# Side-chain replacements in a nanobody against a putative pre-16S rRNA nuclease

Target, a putative pre-16S rRNA nuclease from Candidatus Magasanikbacteria: MYPILGIDYGTARIGCAIADAATHIPLPHATIQVKTKEDAFARIVRMVSDERIATVVVGLPLGQEGKETPMSAKAHAFGEELKQKINANVVFEDERYTSRMGKEASNPKEQRTKGNADQRAAMFIVERFIGRL

Starting nanobody: QVQLQESGGGLVQPGGSLRLSCAASGSTSRIIYTGWYRQDPGKGRELVALIARGGRTAYAGSVKGRFTISRDNAKNTVYLEMSSLKPEDTAVYYCNALSREGGGALLSFWGQGTQVTVSS

Predicted structure:
């Protein structure tokens, strides 16, 4: 199951966090600047190979009451297509309830840093998946 | 568990039309998205069309304007109406559903696939 790669998918940027097998603690890993969809897949595929990722967790930014959003649809399709390109398991996590752990408790200064914000979102995605186990 | 059964594939001439069906059974009330993916020999599956529970749709650029995804809730069935078919649309078409299961987990389910062949 470990290492776990968390993905905060976006059309401009993709935030990445990894929880390794030794600590099980998600840490910031990278932010990918998206040029094309194909380039983003190639970068993620290389990361999965280089880091020997066993599980990829893709966050779905669902809306109020768990309803779909345009971005959650794109994230879902991204994850399903990624499954076809890697040997790791790909699973999804609902991002709706990040406010309790992220916004309300987080350092406001860090929320203004776009790259850090993307990586923190990915960390929370992994943390939520681990807590479900 | 969600089970998905595709039907409606076949052989068709270029410019022709087909309608694919994806019948869902089991725990269908929790489905968030249903979609169609297709796979060329030796390649991965790629998104063709997606329909959300609320009715919003999305399409791959290569099929936009030619394919239409729709849903019949009474039959728990999602359709892909394919028109102006081209040889490059030849693929196995798979139905996929993302469902919210007990405990809040998000799980994907796949059908067995249905072959579409567009050939002169």
């Amino acid at each position: 199951m470990y290492p776990i790669l968390g993905i905060d998918y976006g059309t401009a940027r993709i935030g990445c966090a990894i929880a390794d097998a030794a600590t099980h603690i998600p840490l910031p890993h990278a932010t990918i600047q998206v040029k094309t969809k194909e380039d983003a897949f190639a970068r993620i595929v290389r990361m999965v190979s280089d880091e020997r990722i066993a599980t990829v967790v893709v966050g779905l930014p669902l809306g109020q009451e768990g309803k779909e959003t345009p971005m959650s649809a794109k994230a879902h399709a991204f994850g399903e297509e990624l499954k076809q390109k890697i040997n790791a398991n790909v699973v999804f996590e609902d991002e709706r309830y990040t406010s309790r752990m992220g916004k309300e408790a987080s350092n406001p200064k860090e929320q203004r840093t776009k790259g850090n914000a993307d990586q923190r979102a990915a960390m929370f995605i992994v943390e939520r998946f681990i807590g479900r186990l | 568990q969600v089970q998905l059964q595709e039907s409606g594939g076949g052989l068709v001439q270029p410019g022709g039309s087909l309608r694919l069906s994806c019948a869902a059974s089991g725990s269908t009330s929790r489905i968030i998205y249903t979609g169609w993916y297709r796979q060329d020999p030796g390649k991965g599956r790629e998104l063709v069309a997606l329909i959300a529970r609320g009715g919003r749709t999305a399409y791959a650029g290569s099929v936009k304007g030619r394919f239409t995804i729709s849903r019949d809730n009474a039959k728990n069935t999602v359709y892909l109406e394919m028109s102006s078919l081209k040889p490059e649309d030849t693929a196995v078409y798979y139905c996929n559903a993302l469902s919210r299961e007990g405990g809040g987990a998000l799980l994907s389910f796949w059908g067995q696939g249905t072959q579409v062949t567009v050939s002169s």

The site on the target comprises a helical face from Pro70 to Gln84, the preceding loop with Leu62, Gly66 and Glu68, strand residues Leu60 and Phe92 to Asp94, and Arg96 and Arg132 nearby. Numbering runs sequentially along each chain and follows no antibody scheme.

All structures and binding changes here are computed predictions, not experimental observations. Each step modifies the template, meaning the best design so far, and is compared with it.

## Step 1

Are R53Q and S108R together expected to increase affinity for the target?

Result: No; a decrease is expected. In the template, CDR2's Arg53 only grazes target Glu68, while CDR3's Ser108 hydrogen-bonds to target Glu80. The variant cannot be placed reliably. Arginine may be too long for the serine's spot, but the replacements are not tested separately.

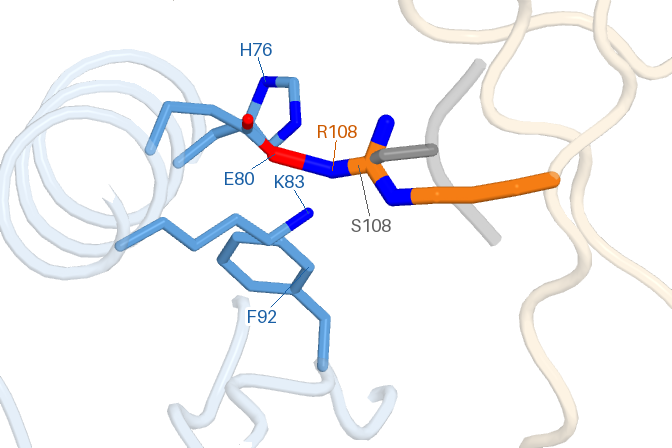
S108R beside target His76, Glu80, Lys83 and Phe92, with the old side chain gray, the new one orange and the target's residues blue. These views use one predicted model apiece and draw its polar contacts as dashes; the text follows the consensus of the predictions, so the two can differ.

## Step 2

Would the A105L variant be expected to bind less well than the template?

Result: Yes, weaker binding is predicted. Ala105 in CDR3 has only marginal contact with target Arg132. With leucine, no dependable binding arrangement emerges, so the contacts offer no explanation.

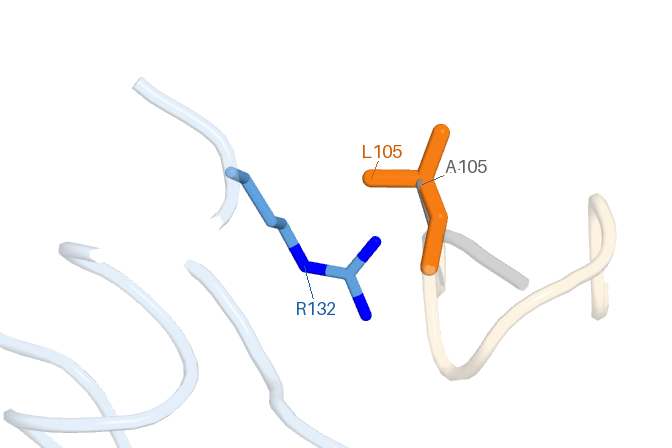
A105L near target Arg132.

## Step 3

Would A58L likely compromise the binder's hold on the target?

Result: Unlikely; the hold is predicted to tighten greatly. Ala58 in CDR2 makes no lasting contact, whereas leucine reaches Ala73 and Lys74 on the target helix. It plausibly covers nonpolar surface that alanine leaves open, including the hydrocarbon stem of the lysine. The binder's Asn96 also gains a hydrogen bond to target Glu80. This variant becomes the template.

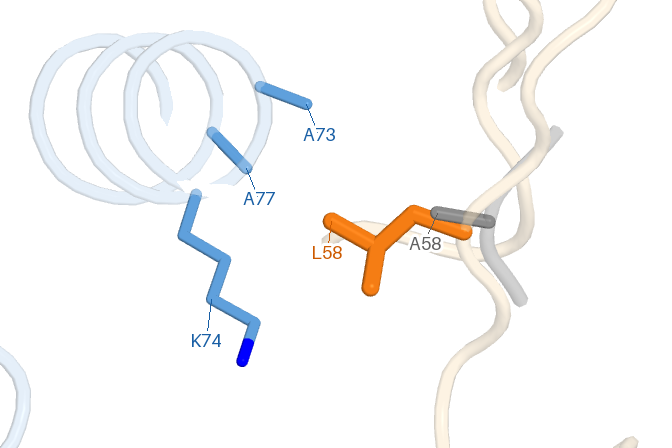
A58L beside target Ala73, Lys74 and Ala77.

## Step 4

Relative to the template, is the variant with I32A and R100Y predicted to be a tighter or a looser binder?

Result: Much looser, by prediction. In the template, CDR1's Ile32 rests against target Leu62, and CDR3's Arg100 forms a salt bridge with target Asp94, though it lies near the like charge of target Arg96. The variant's placement is uncertain. Trimming a hydrophobic contact and removing a charge could each contribute.

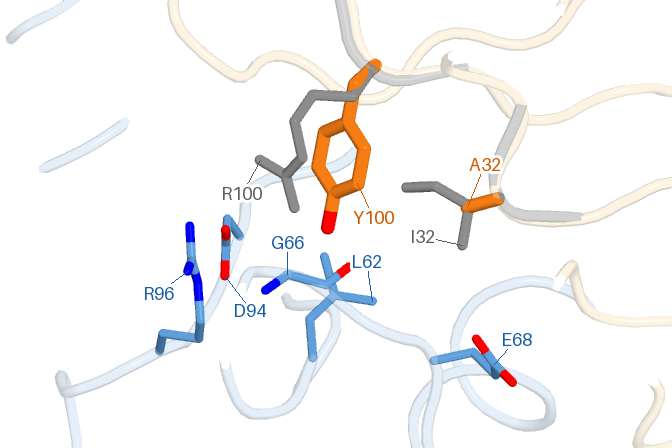
R100Y and I32A laid onto the earlier design's pose, with target Leu62, Gly66, Glu68, Asp94 and Arg96.

## Step 5

Can you tell whether Y33F improves predicted affinity for the target?

Result: Yes, predicted affinity improves. Tyr33 in CDR1 lies against target Glu68, Ser72, Ala73 and His76, and hydrogen-bonds to Ser72 and the backbone of Thr69 and Ala73. Phenylalanine keeps the packing without those bonds. The ring is apparently what matters, and the hydroxyl's bonds may not repay the cost of taking it out of water. Y33F is carried forward.

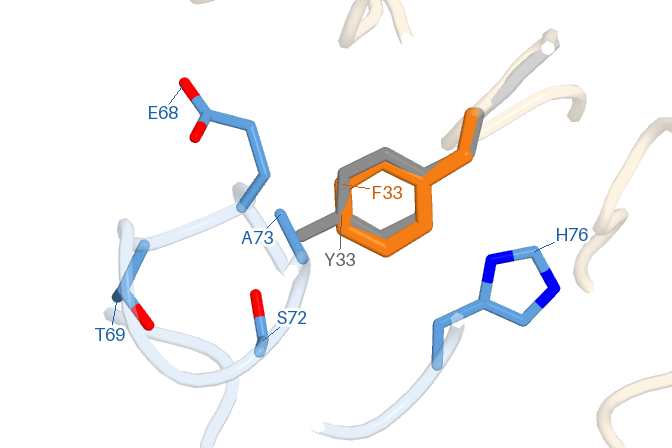
Y33F among target Glu68, Thr69, Ser72, Ala73 and His76.

## Step 6

Is G54N expected to increase affinity for the target?

Result: No; a decrease is expected. At this CDR2 position, glycine and asparagine both merely brush target Glu68, so contacts do not account for the loss. The loop may need glycine's backbone freedom.

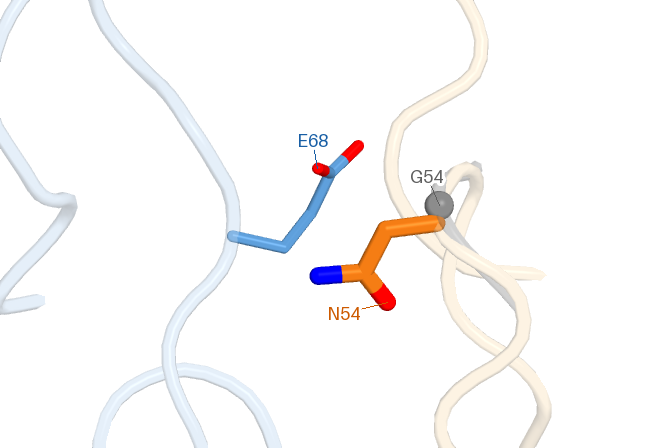
G54N near target Glu68.

## Step 7

Would the I32L variant be expected to bind less well than the template?

Result: No, comparable binding is predicted. Isoleucine's packing on target Leu62 gives way to lighter contact with Leu62 and Gly66, and the binder's Ser108 loses a hydrogen bond to target Lys83. This CDR1 position seems to tolerate either shape of a similarly sized hydrophobic side chain. The template keeps Ile32.

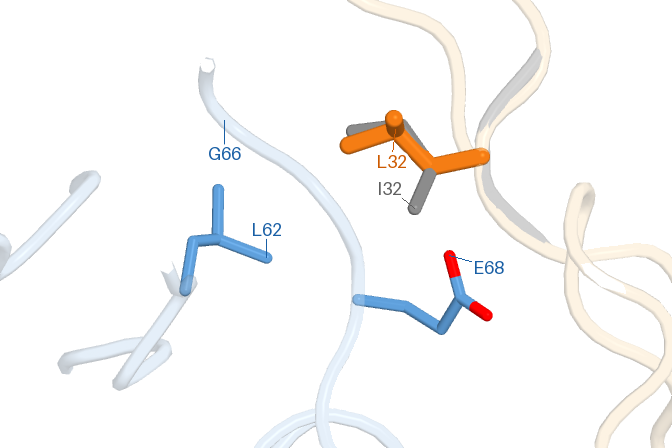
I32L beside target Leu62, Gly66 and Glu68.

## Step 8

Would R56K with L58T likely compromise the binder's hold?

Result: Yes, a weaker hold is predicted. Arg56 in CDR2 lies along target Glu68 and Pro70 and forms a salt bridge with Glu68; lysine only skims Pro70. Threonine at 58 reduces leucine's packing on target Ala73 and Lys74 to a light touch on Ala73. Both replacements cover less of the target, and either could be responsible.

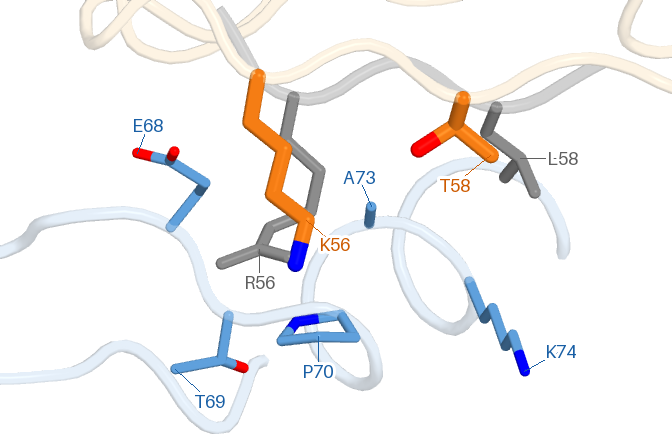
R56K and L58T with target Glu68, Thr69, Pro70, Ala73 and Lys74.

## Step 9

Relative to the template, is the F33S variant predicted to be a tighter or a looser binder?

Result: It is modelled as far looser. Serine touches and hydrogen-bonds to target Glu68 but gives up the ring's contacts with Ser72, Ala73 and His76. Other contacts shift too: the binder's Leu47 and Asn96 lose hydrogen bonds to target Glu81 and Glu80, respectively, although Asn96 gains one to His76. A small polar group evidently cannot fill the space the ring occupies.

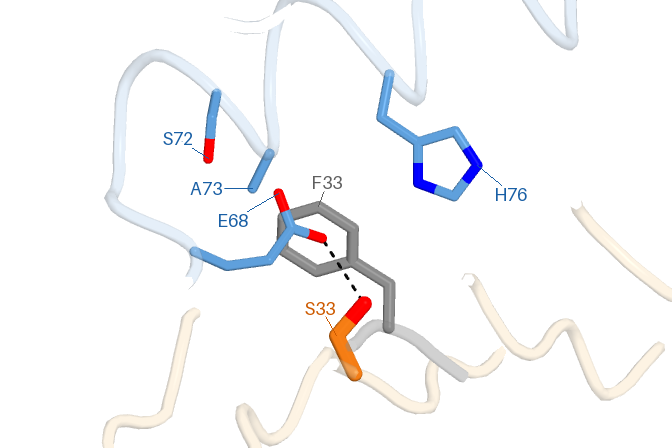
F33S with target Glu68, Ser72, Ala73 and His76.

## Step 10

Can you tell whether F33N combined with A52Y improves predicted affinity?

Result: No, predicted affinity drops sharply. Asn33 hydrogen-bonds to target Glu68 and His76, but of the ring's packing it retains only that on Glu68. Tyr52 in CDR2 leans on Glu68 as alanine does, and the binder's Asn96 stops packing against target Glu80. Step 9 makes the missing ring a likely cause, though Tyr52 may contribute.

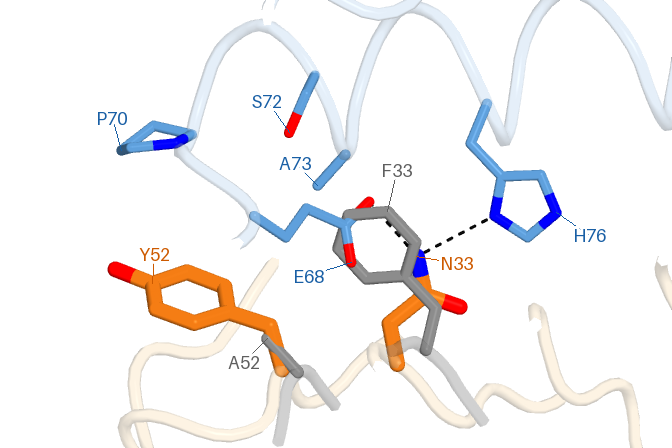
F33N and A52Y with target Glu68, Pro70, Ser72, Ala73 and His76.

## Step 11

Is R100I expected to increase affinity for the target?

Result: No; a decrease is expected. Isoleucine removes the like-charge pairing with target Arg96, but also the salt bridge to Asp94, and it scarcely reaches Leu62 and Gly66. A new hydrogen bond from the binder's Asn96 to target His76 does not compensate. A long, polar side chain probably suits this spot better.

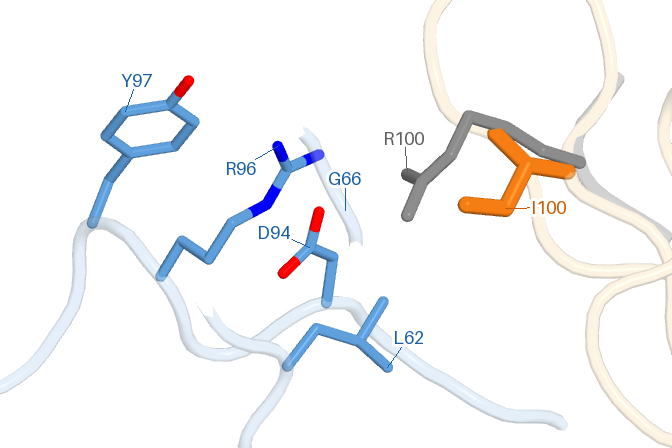
R100I with target Leu62, Gly66, Asp94, Arg96 and Tyr97.

## Step 12

Would the variant with R56Y and A105L be expected to bind less well than the template?

Result: No; better binding is predicted. Tyr56 gives up arginine's salt bridge to target Glu68 and packs against Pro70 and Ala73, a nonpolar patch suited to a ring. Leu105, like alanine, only grazes target Arg132. Elsewhere in the binder, Ile32 meets target Glu68, Asn96 bonds to His76, and Arg100 trades its Asp94 salt bridge for contact with Gly66.

Since A105L alone fares worse in step 2, Tyr56 is the likelier source of the gain, but that comparison uses another template and R56Y is never tested alone. Both replacements are carried forward.

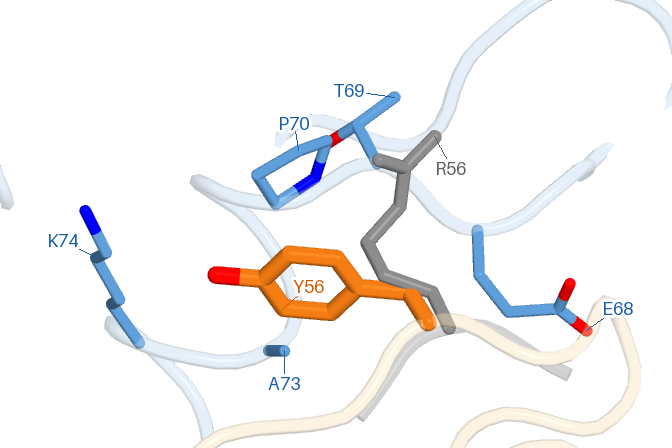
R56Y with target Glu68, Thr69, Pro70, Ala73 and Lys74.

## Step 13

Would G104T with S108N likely compromise the binder's hold?

Result: Yes, the predicted hold weakens greatly. In CDR3, Gly104 bonds to target Arg132 through its backbone; threonine also bonds to Arg132 and adds packing on Asp94. Asn108 keeps serine's bond to target Glu80 and adds one to His76. However, the binder's Asn96 loses its contacts with both His76 and Glu80. The larger side chains may displace a useful neighbor, though neither can be blamed individually.

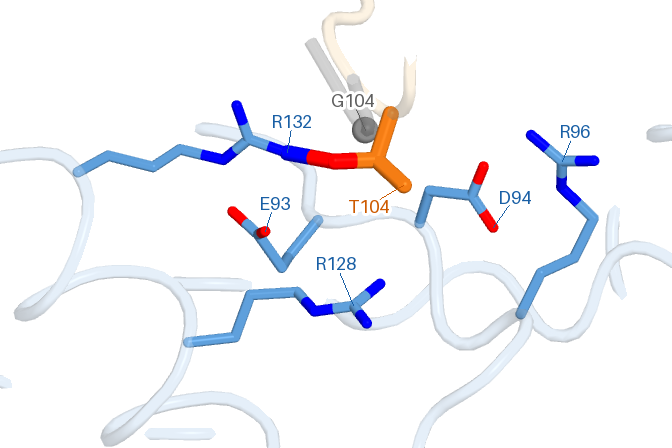
G104T with target Glu93, Asp94, Arg96, Arg128 and Arg132.

## Step 14

Relative to the template, is the T57I variant predicted to be a tighter or a looser binder?

Result: Neither; predicted affinity is about the same. Neither threonine nor isoleucine at this CDR2 position keeps contact with the target, which probably explains the tolerance. New contacts from the binder's Gly103 to target Arg128 and from Leu105 to target Arg132 bring no evident benefit. The template keeps Thr57.

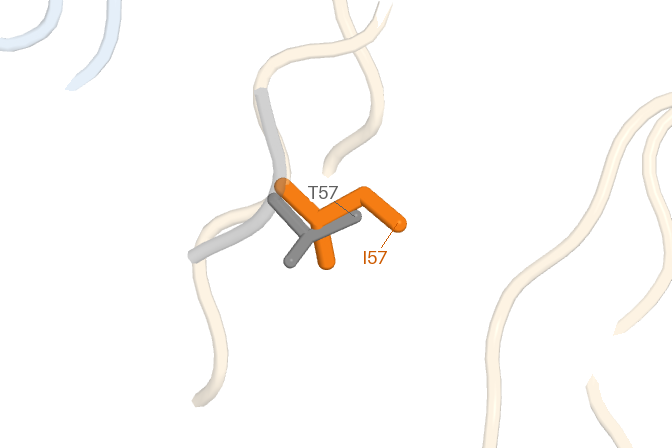
T57I, with no target residue close enough to be drawn.

## Step 15

Can you tell whether R53A improves predicted affinity?

Result: It does not; predicted affinity holds steady. Arginine and alanine alike sit at the fringe of target Glu68, and the binder's Gly103 gains a backbone bond to target Arg128. Arg53's charge appears dispensable, which hints that S108R is the costlier replacement in step 1. The template is unchanged.

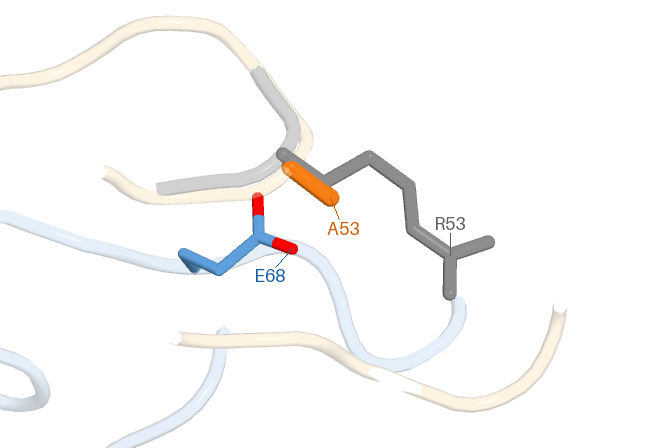
R53A near target Glu68.

## Step 16

Are L98T and G104Y together expected to increase affinity?

Result: No; a large decrease is expected. Leu98 in CDR3 packs against target His76 and Phe92; threonine touches and hydrogen-bonds to His76 but loses Phe92. Tyr104 exchanges glycine's bond to target Arg132 for a backbone bond with Asp94 and packing on Asp94 and Arg128.

Elsewhere in the binder, Arg100 leaves target Gly66 and regains its Asp94 salt bridge, Leu106 forms a backbone bond with Phe92, and Asn96 loses its bond to His76. Lost hydrophobic packing, a reshaped loop, or both could outweigh the new bonds.

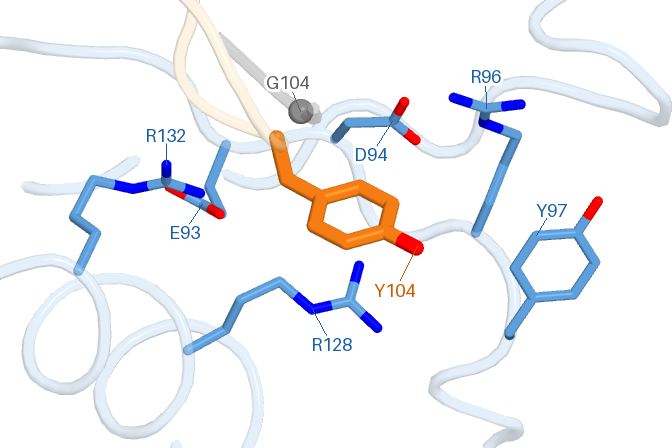
G104Y with target Glu93, Asp94, Arg96, Tyr97, Arg128 and Arg132.

## The final design

The best design overall comes from step 12 and carries Y33F, R56Y, A58L and A105L. It is predicted to bind far better than the starting nanobody, with a confidently modelled interface.

Final sequence: QVQLQESGGGLVQPGGSLRLSCAASGSTSRIIFTGWYRQDPGKGRELVALIARGGYTLYAGSVKGRFTISRDNAKNTVYLEMSSLKPEDTAVYYCNALSREGGGLLLSFWGQGTQVTVSS

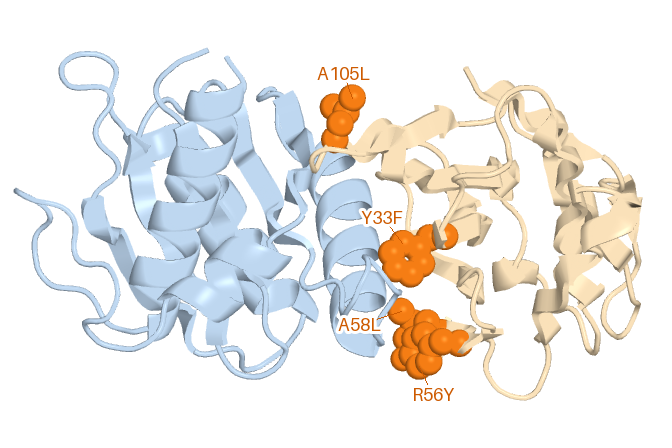
The whole final complex, with the target pale blue, the binder pale orange and the side chains that differ from the start as orange spheres.

## What this target wants from a binder

The predictions favor nonpolar coverage of the target helix around Ala73. The binder does best with phenylalanine at 33 and leucine at 58, each supported by a single replacement, and probably with tyrosine at 56 against target Pro70. Isoleucine or leucine serves at 32, beside target Leu62.

In CDR3, the favored design places Leu98 and Leu106 against target Phe92 and keeps the compact polar Asn96 and Ser108 at target Glu80. Arginine is preferred to isoleucine at 100, although its salt bridge seems optional. Framework residues Tyr37, Arg45, Leu47 and Trp110 also contact the helix but go untested, while positions 53 and 57 tolerate the single replacements made there.

The predictions argue against small polar side chains at 33 and against asparagine in place of Gly54. On evidence from paired replacements only, they also discourage shrinking Leu58 or Leu98 and enlarging Gly104 or Ser108. Throughout, added hydrogen bonds are a poor substitute for lost packing.